The target was the ATP-dependent Clp protease adapter protein ClpS.

Target sequence: MTEHGFADVADPVVAPAKEKQKKRENKKQPRYNVILWDDDDHSYDYVIGMMRKLFGHTIDRGFVIARQVDSQGKAICLTTTMEHAELKRDQIHAFGKDRHIDRCKGSMKATIEPAPGE

Starting minibinder sequence: NLKFDLSNAEHSPEARKEFEKEMDELLKEFKKLRKKGLSDKEYEKEAEKLLKKFFKKFKESLKKNQ

Structure prediction before any mutation:
Amino acid sequence: MTEHGFADVADPVVAPAKEKQKKRENKKQPRYNVILWDDDDHSYDYVIGMMRKLFGHTIDRGFVIARQVDSQGKAICLTTTMEHAELKRDQIHAFGKDRHIDRCKGSMKATIEPAPGE
Amino acid sequence: NLKFDLSNAEHSPEARKEFEKEMDELLKEFKKLRKKGLSDKEYEKEAEKLLKKFFKKFKESLKKNQ
Repeated sequence: MTEHGFADVADPVVAPAKEKQKKRENKKQPRYNVILWDDDDHSYDYVIGMMRKLFGHTIDRGFVIARQVDSQGKAICLTTTMEHAELKRDQIHAFGKDRHIDRCKGSMKATIEPAPGE
Repeated sequence: NLKFDLSNAEHSPEARKEFEKEMDELLKEFKKLRKKGLSDKEYEKEAEKLLKKFFKKFKESLKKNQ
């Protein structure tokens, strides 16, 4: 008494279960990380404000991201679809200089990369 | 590295270490605030106050130590 037939079903033809697994749950869309890179010309306030305005992050989340950029050289701002990640990268590049730092010449750098698992 | 104050001067290792301590304390304050059951709007208002106090206090501390 097994579903293999014990699975008499199972061993050779159990494939159906795996075929329907997760095929639709994740939508199969590849996901991309938007990466914000560290530099010497932007402030914590700049990054926190940008995270709030462009990503809708809360202040504490924006602060954590800024700290990660500062301490680890980079941080993930968002994991999303490719087109949305490209839009967010472009928005970071267009955000402008830190008006409180005289030597700052422009926006911070962002990139996108595929997220693990796809 | 990101700038934690808006002066053009590079700050000492002691100032950086103190900034790290204050960041840890600020994160603790955010956690306490999260536990109060505030609405999202109320949380953001209070969190903004905490962040502003944090930077104002630190900037004032740096000026007095010059």

All structures and outcomes described here were predicted by computation, and none was measured in an experiment.

Against the starting design, the first candidate, K3T/L27A/E44V/L51W, was predicted to lose heavily on affinity. It could not be placed reliably on the target. In the starting binder, Lys3 in the N-terminal loop had rested on target Ser43 and Ile101, and Leu27 in helix 1 on target Phe63. In helix 2, Glu44 had formed a salt bridge with target Arg52, and Leu51 had lain against target Ile48 and Ile59. With so much disturbed at once, no single mutation could be blamed.

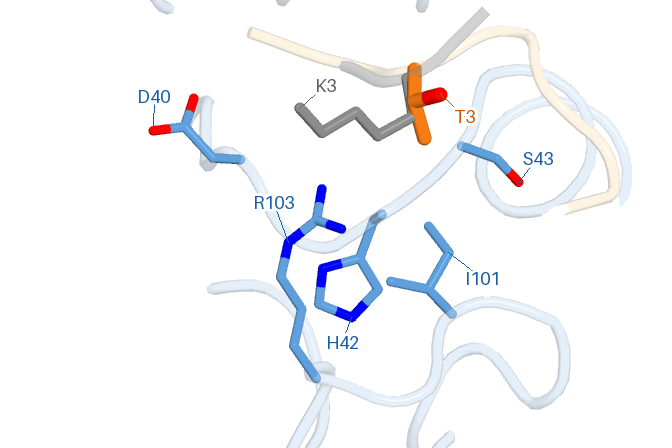
K3T is shown near target Ser43 and Ile101, with the old side chain in gray, the new one in orange and target residues in blue. Dashes in these pictures mark polar contacts in a single prediction; the text follows the consensus of the predictions, so the two can differ.

D24S/L27F/F55L was expected to weaken binding severely. Binder Phe27 reached beyond target Phe63 to Val64 and Arg67, but Ser24 gave up the salt bridge to Arg67, and Leu55 lost the packing that phenylalanine had made on target Tyr44 and Asp45. Binder Phe30 and Ala47 also left target Ile59. These losses apparently outweighed the wider reach at position 27.

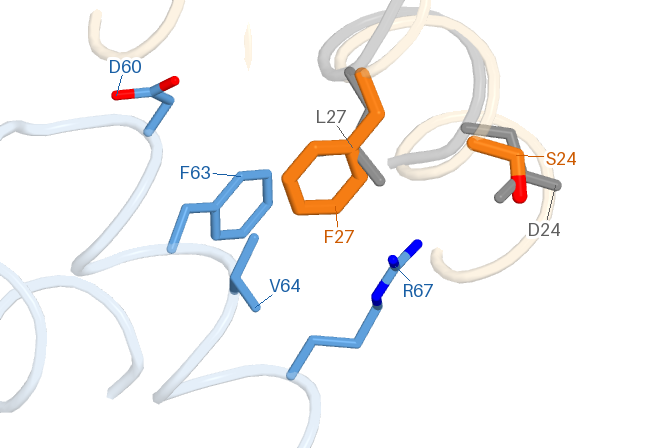
L27F and D24S are shown with target Phe63, Val64 and Arg67.

Applied to the starting design, N1P/L6P/M23G favored binding in the model and gave the new working design. Binder Pro6 added target Ile101 to its contact with His100. In the second helix, Phe54 gained target Phe63, Phe55 gained Ile48, and Lys59 paired with Asp45. Yet Pro1 surrendered the hydrogen bonds to target Asp38, Asp39, Asp40 and Asp70, while Gly23 traded methionine's packing for a backbone hydrogen bond to target Arg67. The prolines may have stiffened the loop, and removing methionine may have let the helices resettle, but neither effect was isolated.

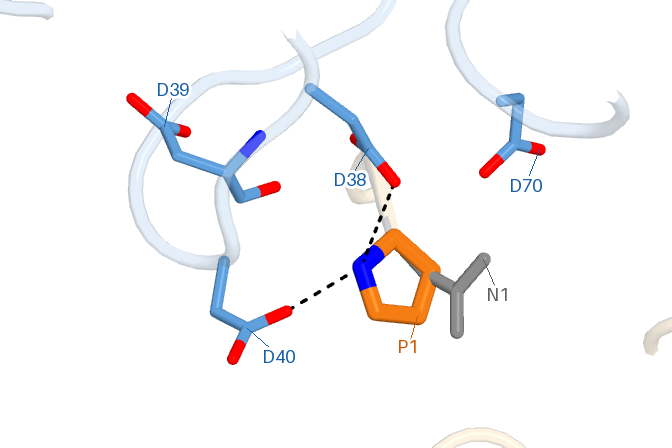
N1P is shown beside target Asp38, Asp39, Asp40 and Asp70.

Compared with the working design, P1G/A15S/K35E was predicted to bind about equally well, and it was not retained. Binder Gly1 recovered a backbone hydrogen bond to target Asp40, while positions 15 and 35 in helix 1 made no lasting contact before or after. Proline therefore seemed dispensable at the terminus.

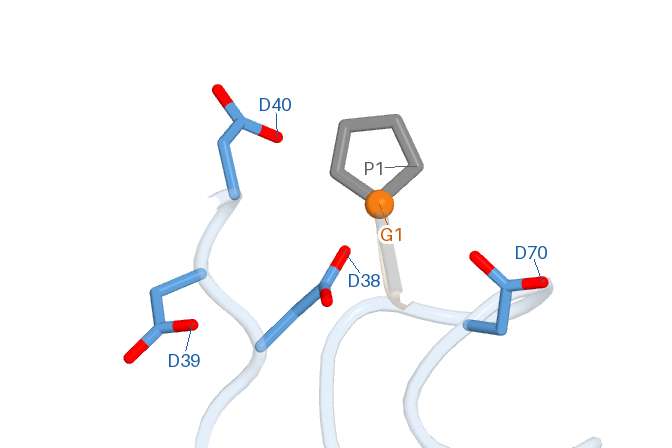
P1G is shown with target Asp40 and the neighboring aspartates.

With L2S/E44W, the binder was predicted to hold the target far more loosely. No dependable binding mode emerged. Binder Leu2 had occupied a largely hydrophobic site formed by target Tyr44, Val47, Ala66 and Val69, with its backbone hydrogen-bonded to Asp70. A small, polar serine would fill that site poorly, although the simultaneous replacement of binder Glu44 by a bulky tryptophan may also have mattered.

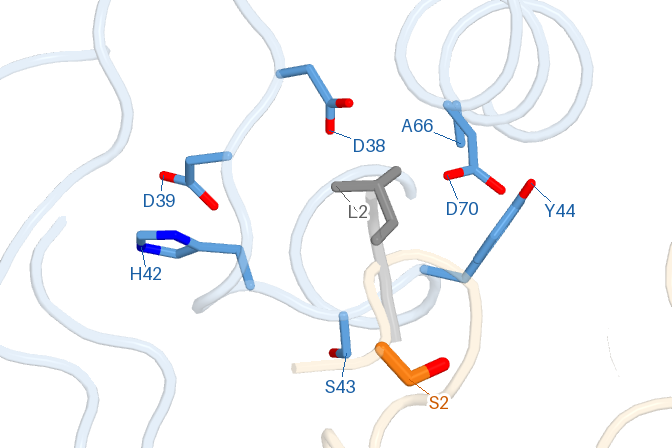
L2S is overlaid on the earlier design's pose, among target Tyr44, Ala66 and Asp70.

Against the working design, P1F/F4V/F19M/L26I lost on predicted affinity. Binder Phe1 made backbone hydrogen bonds to target Asp39 and Asp40, and Met19 and Ile26 preserved the contacts with target Tyr44 and Phe63, respectively. However, binder Val4 no longer even grazed Tyr44, Pro6 left target Ile101, Phe30 left target Ile59, and the salt bridge from Lys59 disappeared. The decline may have reflected a slightly poorer fit in several places.

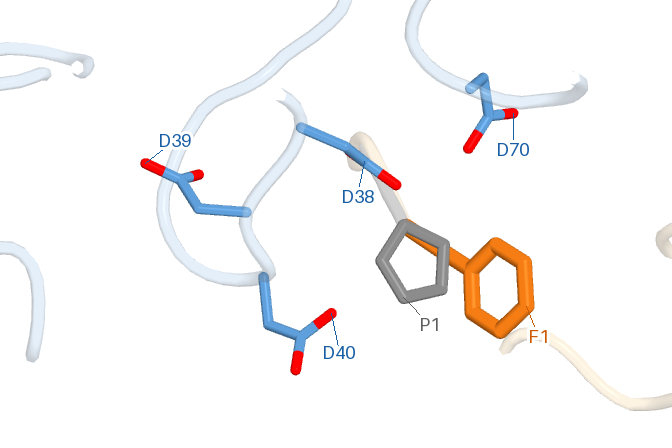
P1F is shown next to target Asp39 and Asp40.

A9Y/R16F/F19L/E44Q was expected to weaken binding greatly. The model found no convincing arrangement of the two chains. The mutations removed the charges behind the salt bridges from binder Arg16 to target Asp70 and from binder Glu44 to target Arg52. They also replaced the ring lying on target Tyr44 and enlarged a loop residue near target Arg103. Lost charge pairing was a plausible contributor, but could not be separated from the rest.

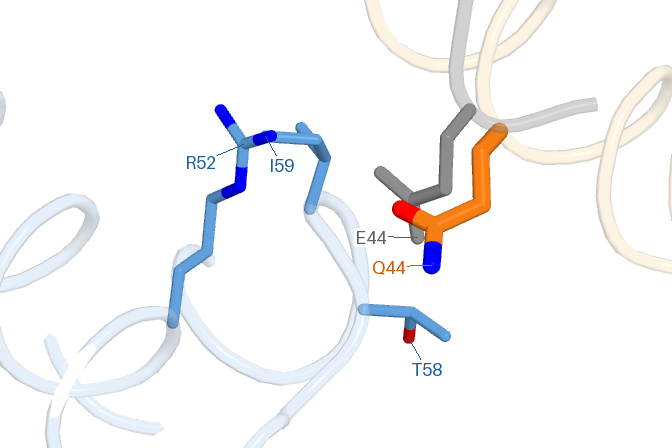
E44Q is shown with target Arg52, Thr58 and Ile59.

Introduced into the working design, F4L/Y43F improved predicted binding, and both mutations were carried forward. Binder Leu4 settled against target Tyr44, which phenylalanine had only brushed, perhaps because the branched side chain fitted the space better. Binder Phe43 stayed against target Asp60 despite losing the hydroxyl that had hydrogen-bonded to it. Elsewhere, binder Lys3 gained target His42 and Phe30 regained target Phe63, although Pro6, Phe55 and Lys59 each lost a contact.

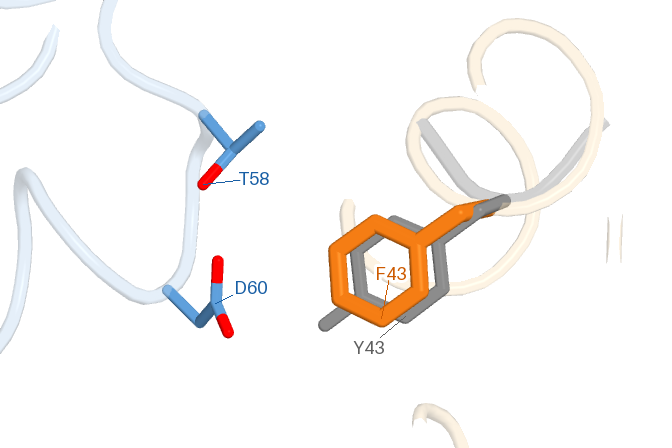
Y43F is shown beside target Thr58 and Asp60.

The candidate K3H/L27I/F43L/E48F and the working design were predicted to bind much the same, so nothing was adopted. Binder His3 added a hydrogen bond to the backbone of target Asp40 and removed the lysine charge near target Arg103. Binder Ile27 extended to target Val64 and Arg67, and Phe48 lay on target Ile59 as glutamate had. Binder Leu43, however, lost touch with target Asp60, so gains and losses may have cancelled.

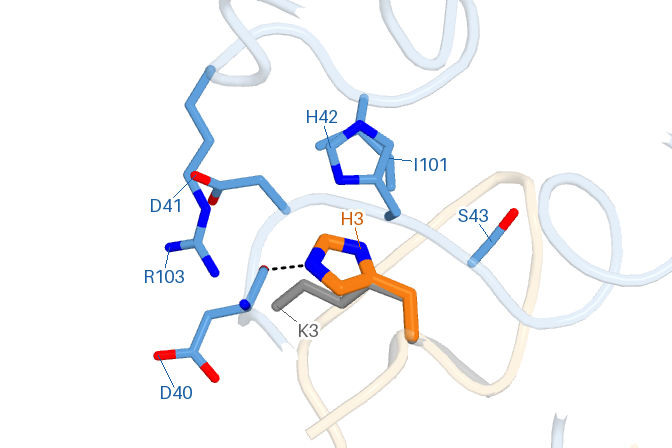
K3H is shown with target Asp40, His42, Ile101 and Arg103.

With N8D/E20D/L26I/F30L, the modelled binding was much looser. Binder Asp8 gained a salt bridge to target Arg103, but Asp20 sat close to the similarly charged target Asp70. Although binder Ile26 still met target Phe63, Leu30 kept only Asp60 from the patch of Ile59, Asp60 and Phe63 that phenylalanine had covered. Binder Ala47 and Leu51 also lost hydrophobic contacts. A new salt bridge apparently could not repay this thinner packing.

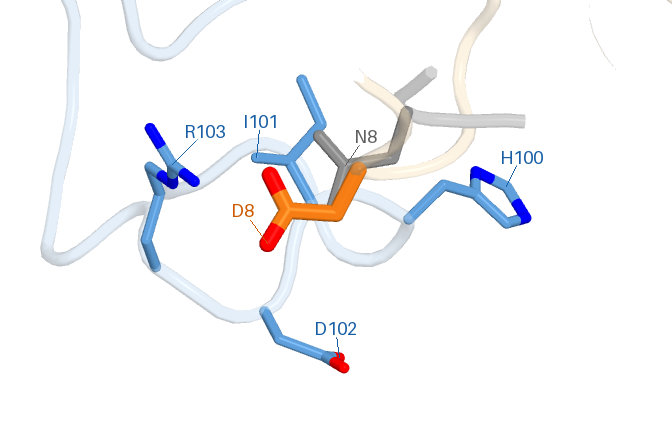
N8D is shown near target Ile101 and Arg103.

Against the working design, K3I/E44L/L62V tied on predicted affinity and was set aside. Binder Ile3 spread over target Asp40, Asp41, His42, Ser43 and Ile101, kept its backbone hydrogen bonds to His42 and Tyr44, and brought no positive charge toward Arg103. Binder Leu44 retained target Ile59 but lost the salt bridge to Arg52, while position 62 remained off the interface. Glu44 was thus not indispensable, though a gain at position 3 may have masked its loss.

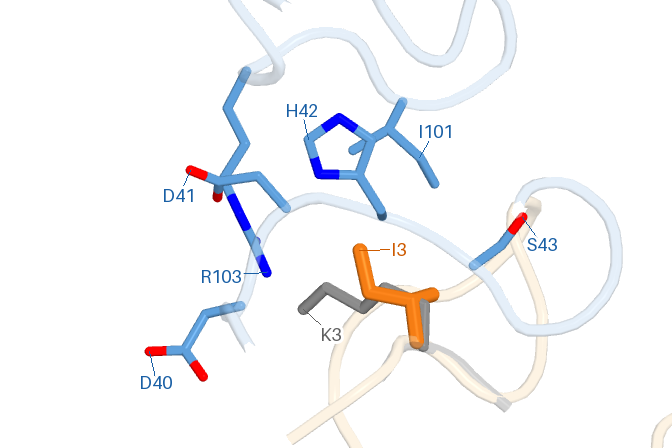
K3I is shown with target Asp40, Asp41, His42, Ser43 and Ile101.

K3I/S7E/E20K/E22L was expected to improve binding, and it became the working design. Binder Ile3 made the same broad contacts, this time with Glu44 intact. Binder Glu7 and Leu22 had no stable contact with the target, and Lys20 introduced a potentially repulsive charge near target Arg67. Isoleucine was therefore the likeliest source of the gain, although indirect effects of the other mutations could not be excluded.

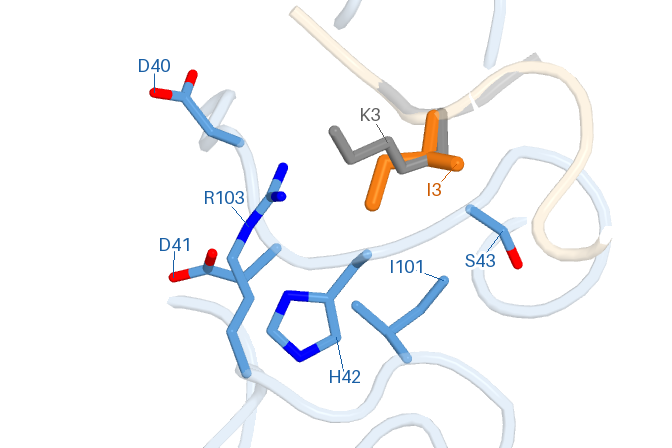
K3I is shown among target His42, Ser43, Ile101 and Arg103.

Applied to the working design, P1R/F55Y was neutral for predicted binding and was not kept. Binder Arg1 hydrogen-bonded to target Asp38, Asp39 and Asp40 through backbone interactions, but formed no salt bridge despite the acidic surroundings. Binder Tyr55 gained hydrogen bonds to target Asp45 while giving up Tyr44. Such exposed bonds must compete with water, which could explain their lack of net benefit.

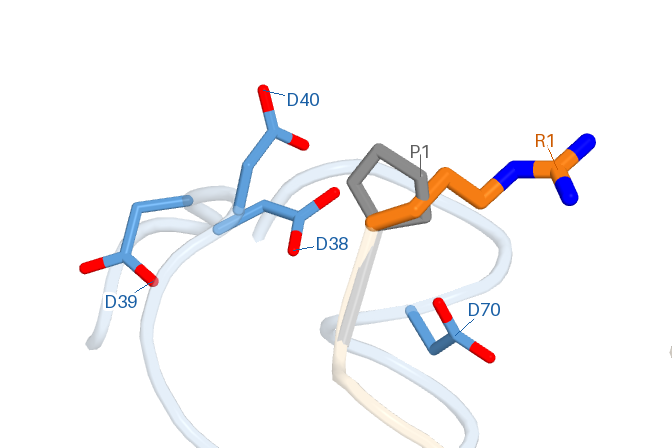
P1R is shown beside target Asp38, Asp39 and Asp40.

Relative to the working design, F19N/L26I was predicted to bind more weakly. Binder Asn19 only skimmed target Tyr44 and Asp70, whereas phenylalanine had rested against the tyrosine. Binder Ile26 kept target Phe63, and Ile3 lost target Asp40. Removing hydrophobic cover from Tyr44 was a reasonable explanation, but L26I had now appeared in three weaker candidates and might have shared responsibility.

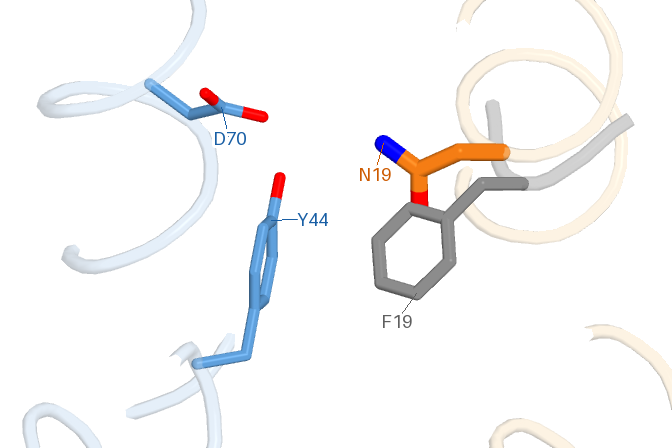
F19N is shown with target Tyr44 and Asp70.

With N8G/F43Y/N65M, predicted binding stayed about level, and the working design was unchanged. Binder Tyr43 restored the hydrogen bond to target Asp60, while Glu44 lost its salt bridge to target Arg52 and its packing on Ile59. Binder positions 8 and 65 made no steady contact. Either aromatic residue seemed acceptable at position 43, which hinted that Leu4 had contributed to the earlier gain from F4L/Y43F.

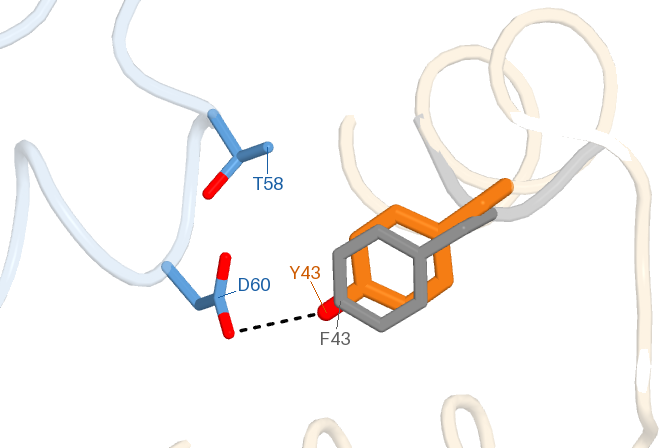
F43Y is shown near target Thr58 and Asp60.

Against the working design, L2F/P6L/F30L/F43L lost substantially on predicted affinity. Binder Phe2 reached further, to target Asp38 and Met108, but neighboring Ile3 lost target Asp40 and His42, and Leu6 lost target Ile101. The larger ring may have displaced the loop. In the helices, binder Leu30 again failed to cover target Ile59 and Phe63, and Leu43 left target Asp60. Packing had thus deteriorated in both parts of the interface.

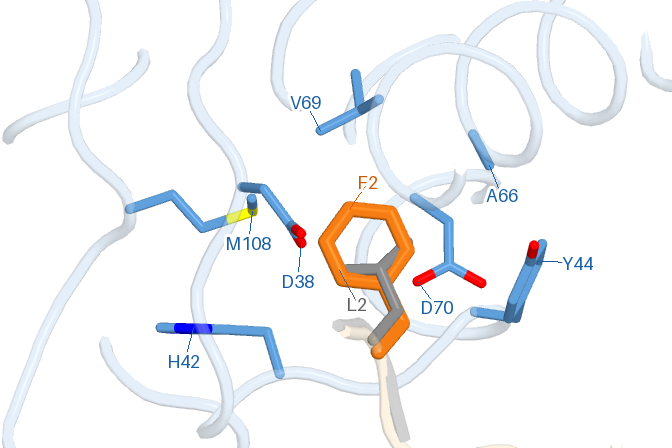
L2F is shown among target Asp38, Tyr44, Val69 and Met108.

P1Q/I3E/F54W was expected to weaken binding. Binder Gln1 made backbone hydrogen bonds to the target's acidic loop, and Trp54 remained on target Phe63. Binder Glu3 formed a salt bridge with target Arg103 but gave up packing on Asp40, Asp41 and His42. A carboxylate so near those aspartates may have suited the site less well than isoleucine, although the larger tryptophan could also have carried a cost.

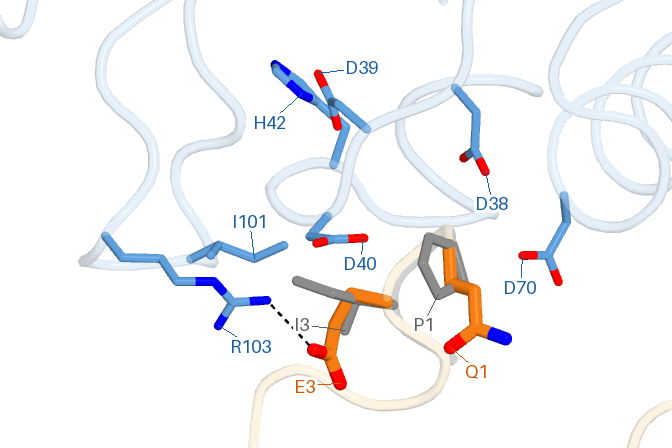
I3E and P1Q are shown with target Asp39, Asp40, His42 and Arg103.

Applied to the working design, R16F/F30H disfavored binding in the model. Binder Phe16 lost arginine's salt bridge to target Asp70 and found no replacement contact. Binder His30, like leucine before it, retained target Asp60 but not Ile59 or Phe63. Both mutations removed interactions, so their shares of the decline remained unresolved.

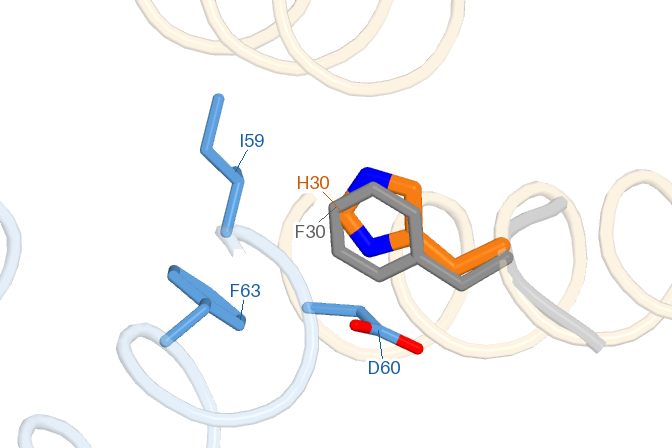
F30H is shown with target Ile59, Asp60 and Phe63.

The best design overall was therefore the one obtained with K3I/S7E/E20K/E22L, which also carried N1P/L6P/M23G and F4L/Y43F. It had a confidently modelled interface and was predicted to bind far better than the starting design.

Final minibinder sequence: PLILDPENAEHSPEARKEFKKLGDELLKEFKKLRKKGLSDKEFEKEAEKLLKKFFKKFKESLKKNQ

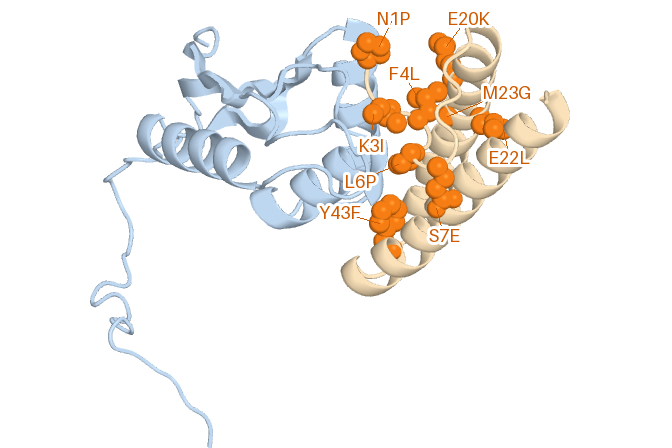
The final complex is shown with the target in pale blue, the binder in pale orange and the side chains that differ from the start as orange spheres.

Taken together, the predictions favored a binder with a closely fitted, hydrophobic N-terminal loop. This meant leucine at position 2 in the site bounded by target Tyr44, Val47, Ala66 and Val69, isoleucine at position 3 with its backbone paired to target His42 and Tyr44, leucine at position 4 on Tyr44, and proline at position 6 against target His100 and Ile101. Position 1 tolerated proline, glycine or arginine.

On the helices, the predictions favored phenylalanine at binder positions 19 and 30, covering target Tyr44 and the Ile59/Phe63 patch, respectively. Binder Leu26, Leu27, Leu51, Phe54 and Phe55 completed this hydrophobic face, and position 43 accepted either phenylalanine or tyrosine. Around it, binder Arg16, Asp24, Arg34 and Glu44 complemented target Asp70, Arg67, Asp60 and Arg52, respectively.

Because mutations were always combined, these preferences remained inferences. The changes to avoid, according to the predictions, were serine or phenylalanine at binder position 2, smaller or more polar residues at positions 19 and 30, loss of Arg16, and any trade of well-fitted packing for an extra salt bridge or exposed hydrogen bond.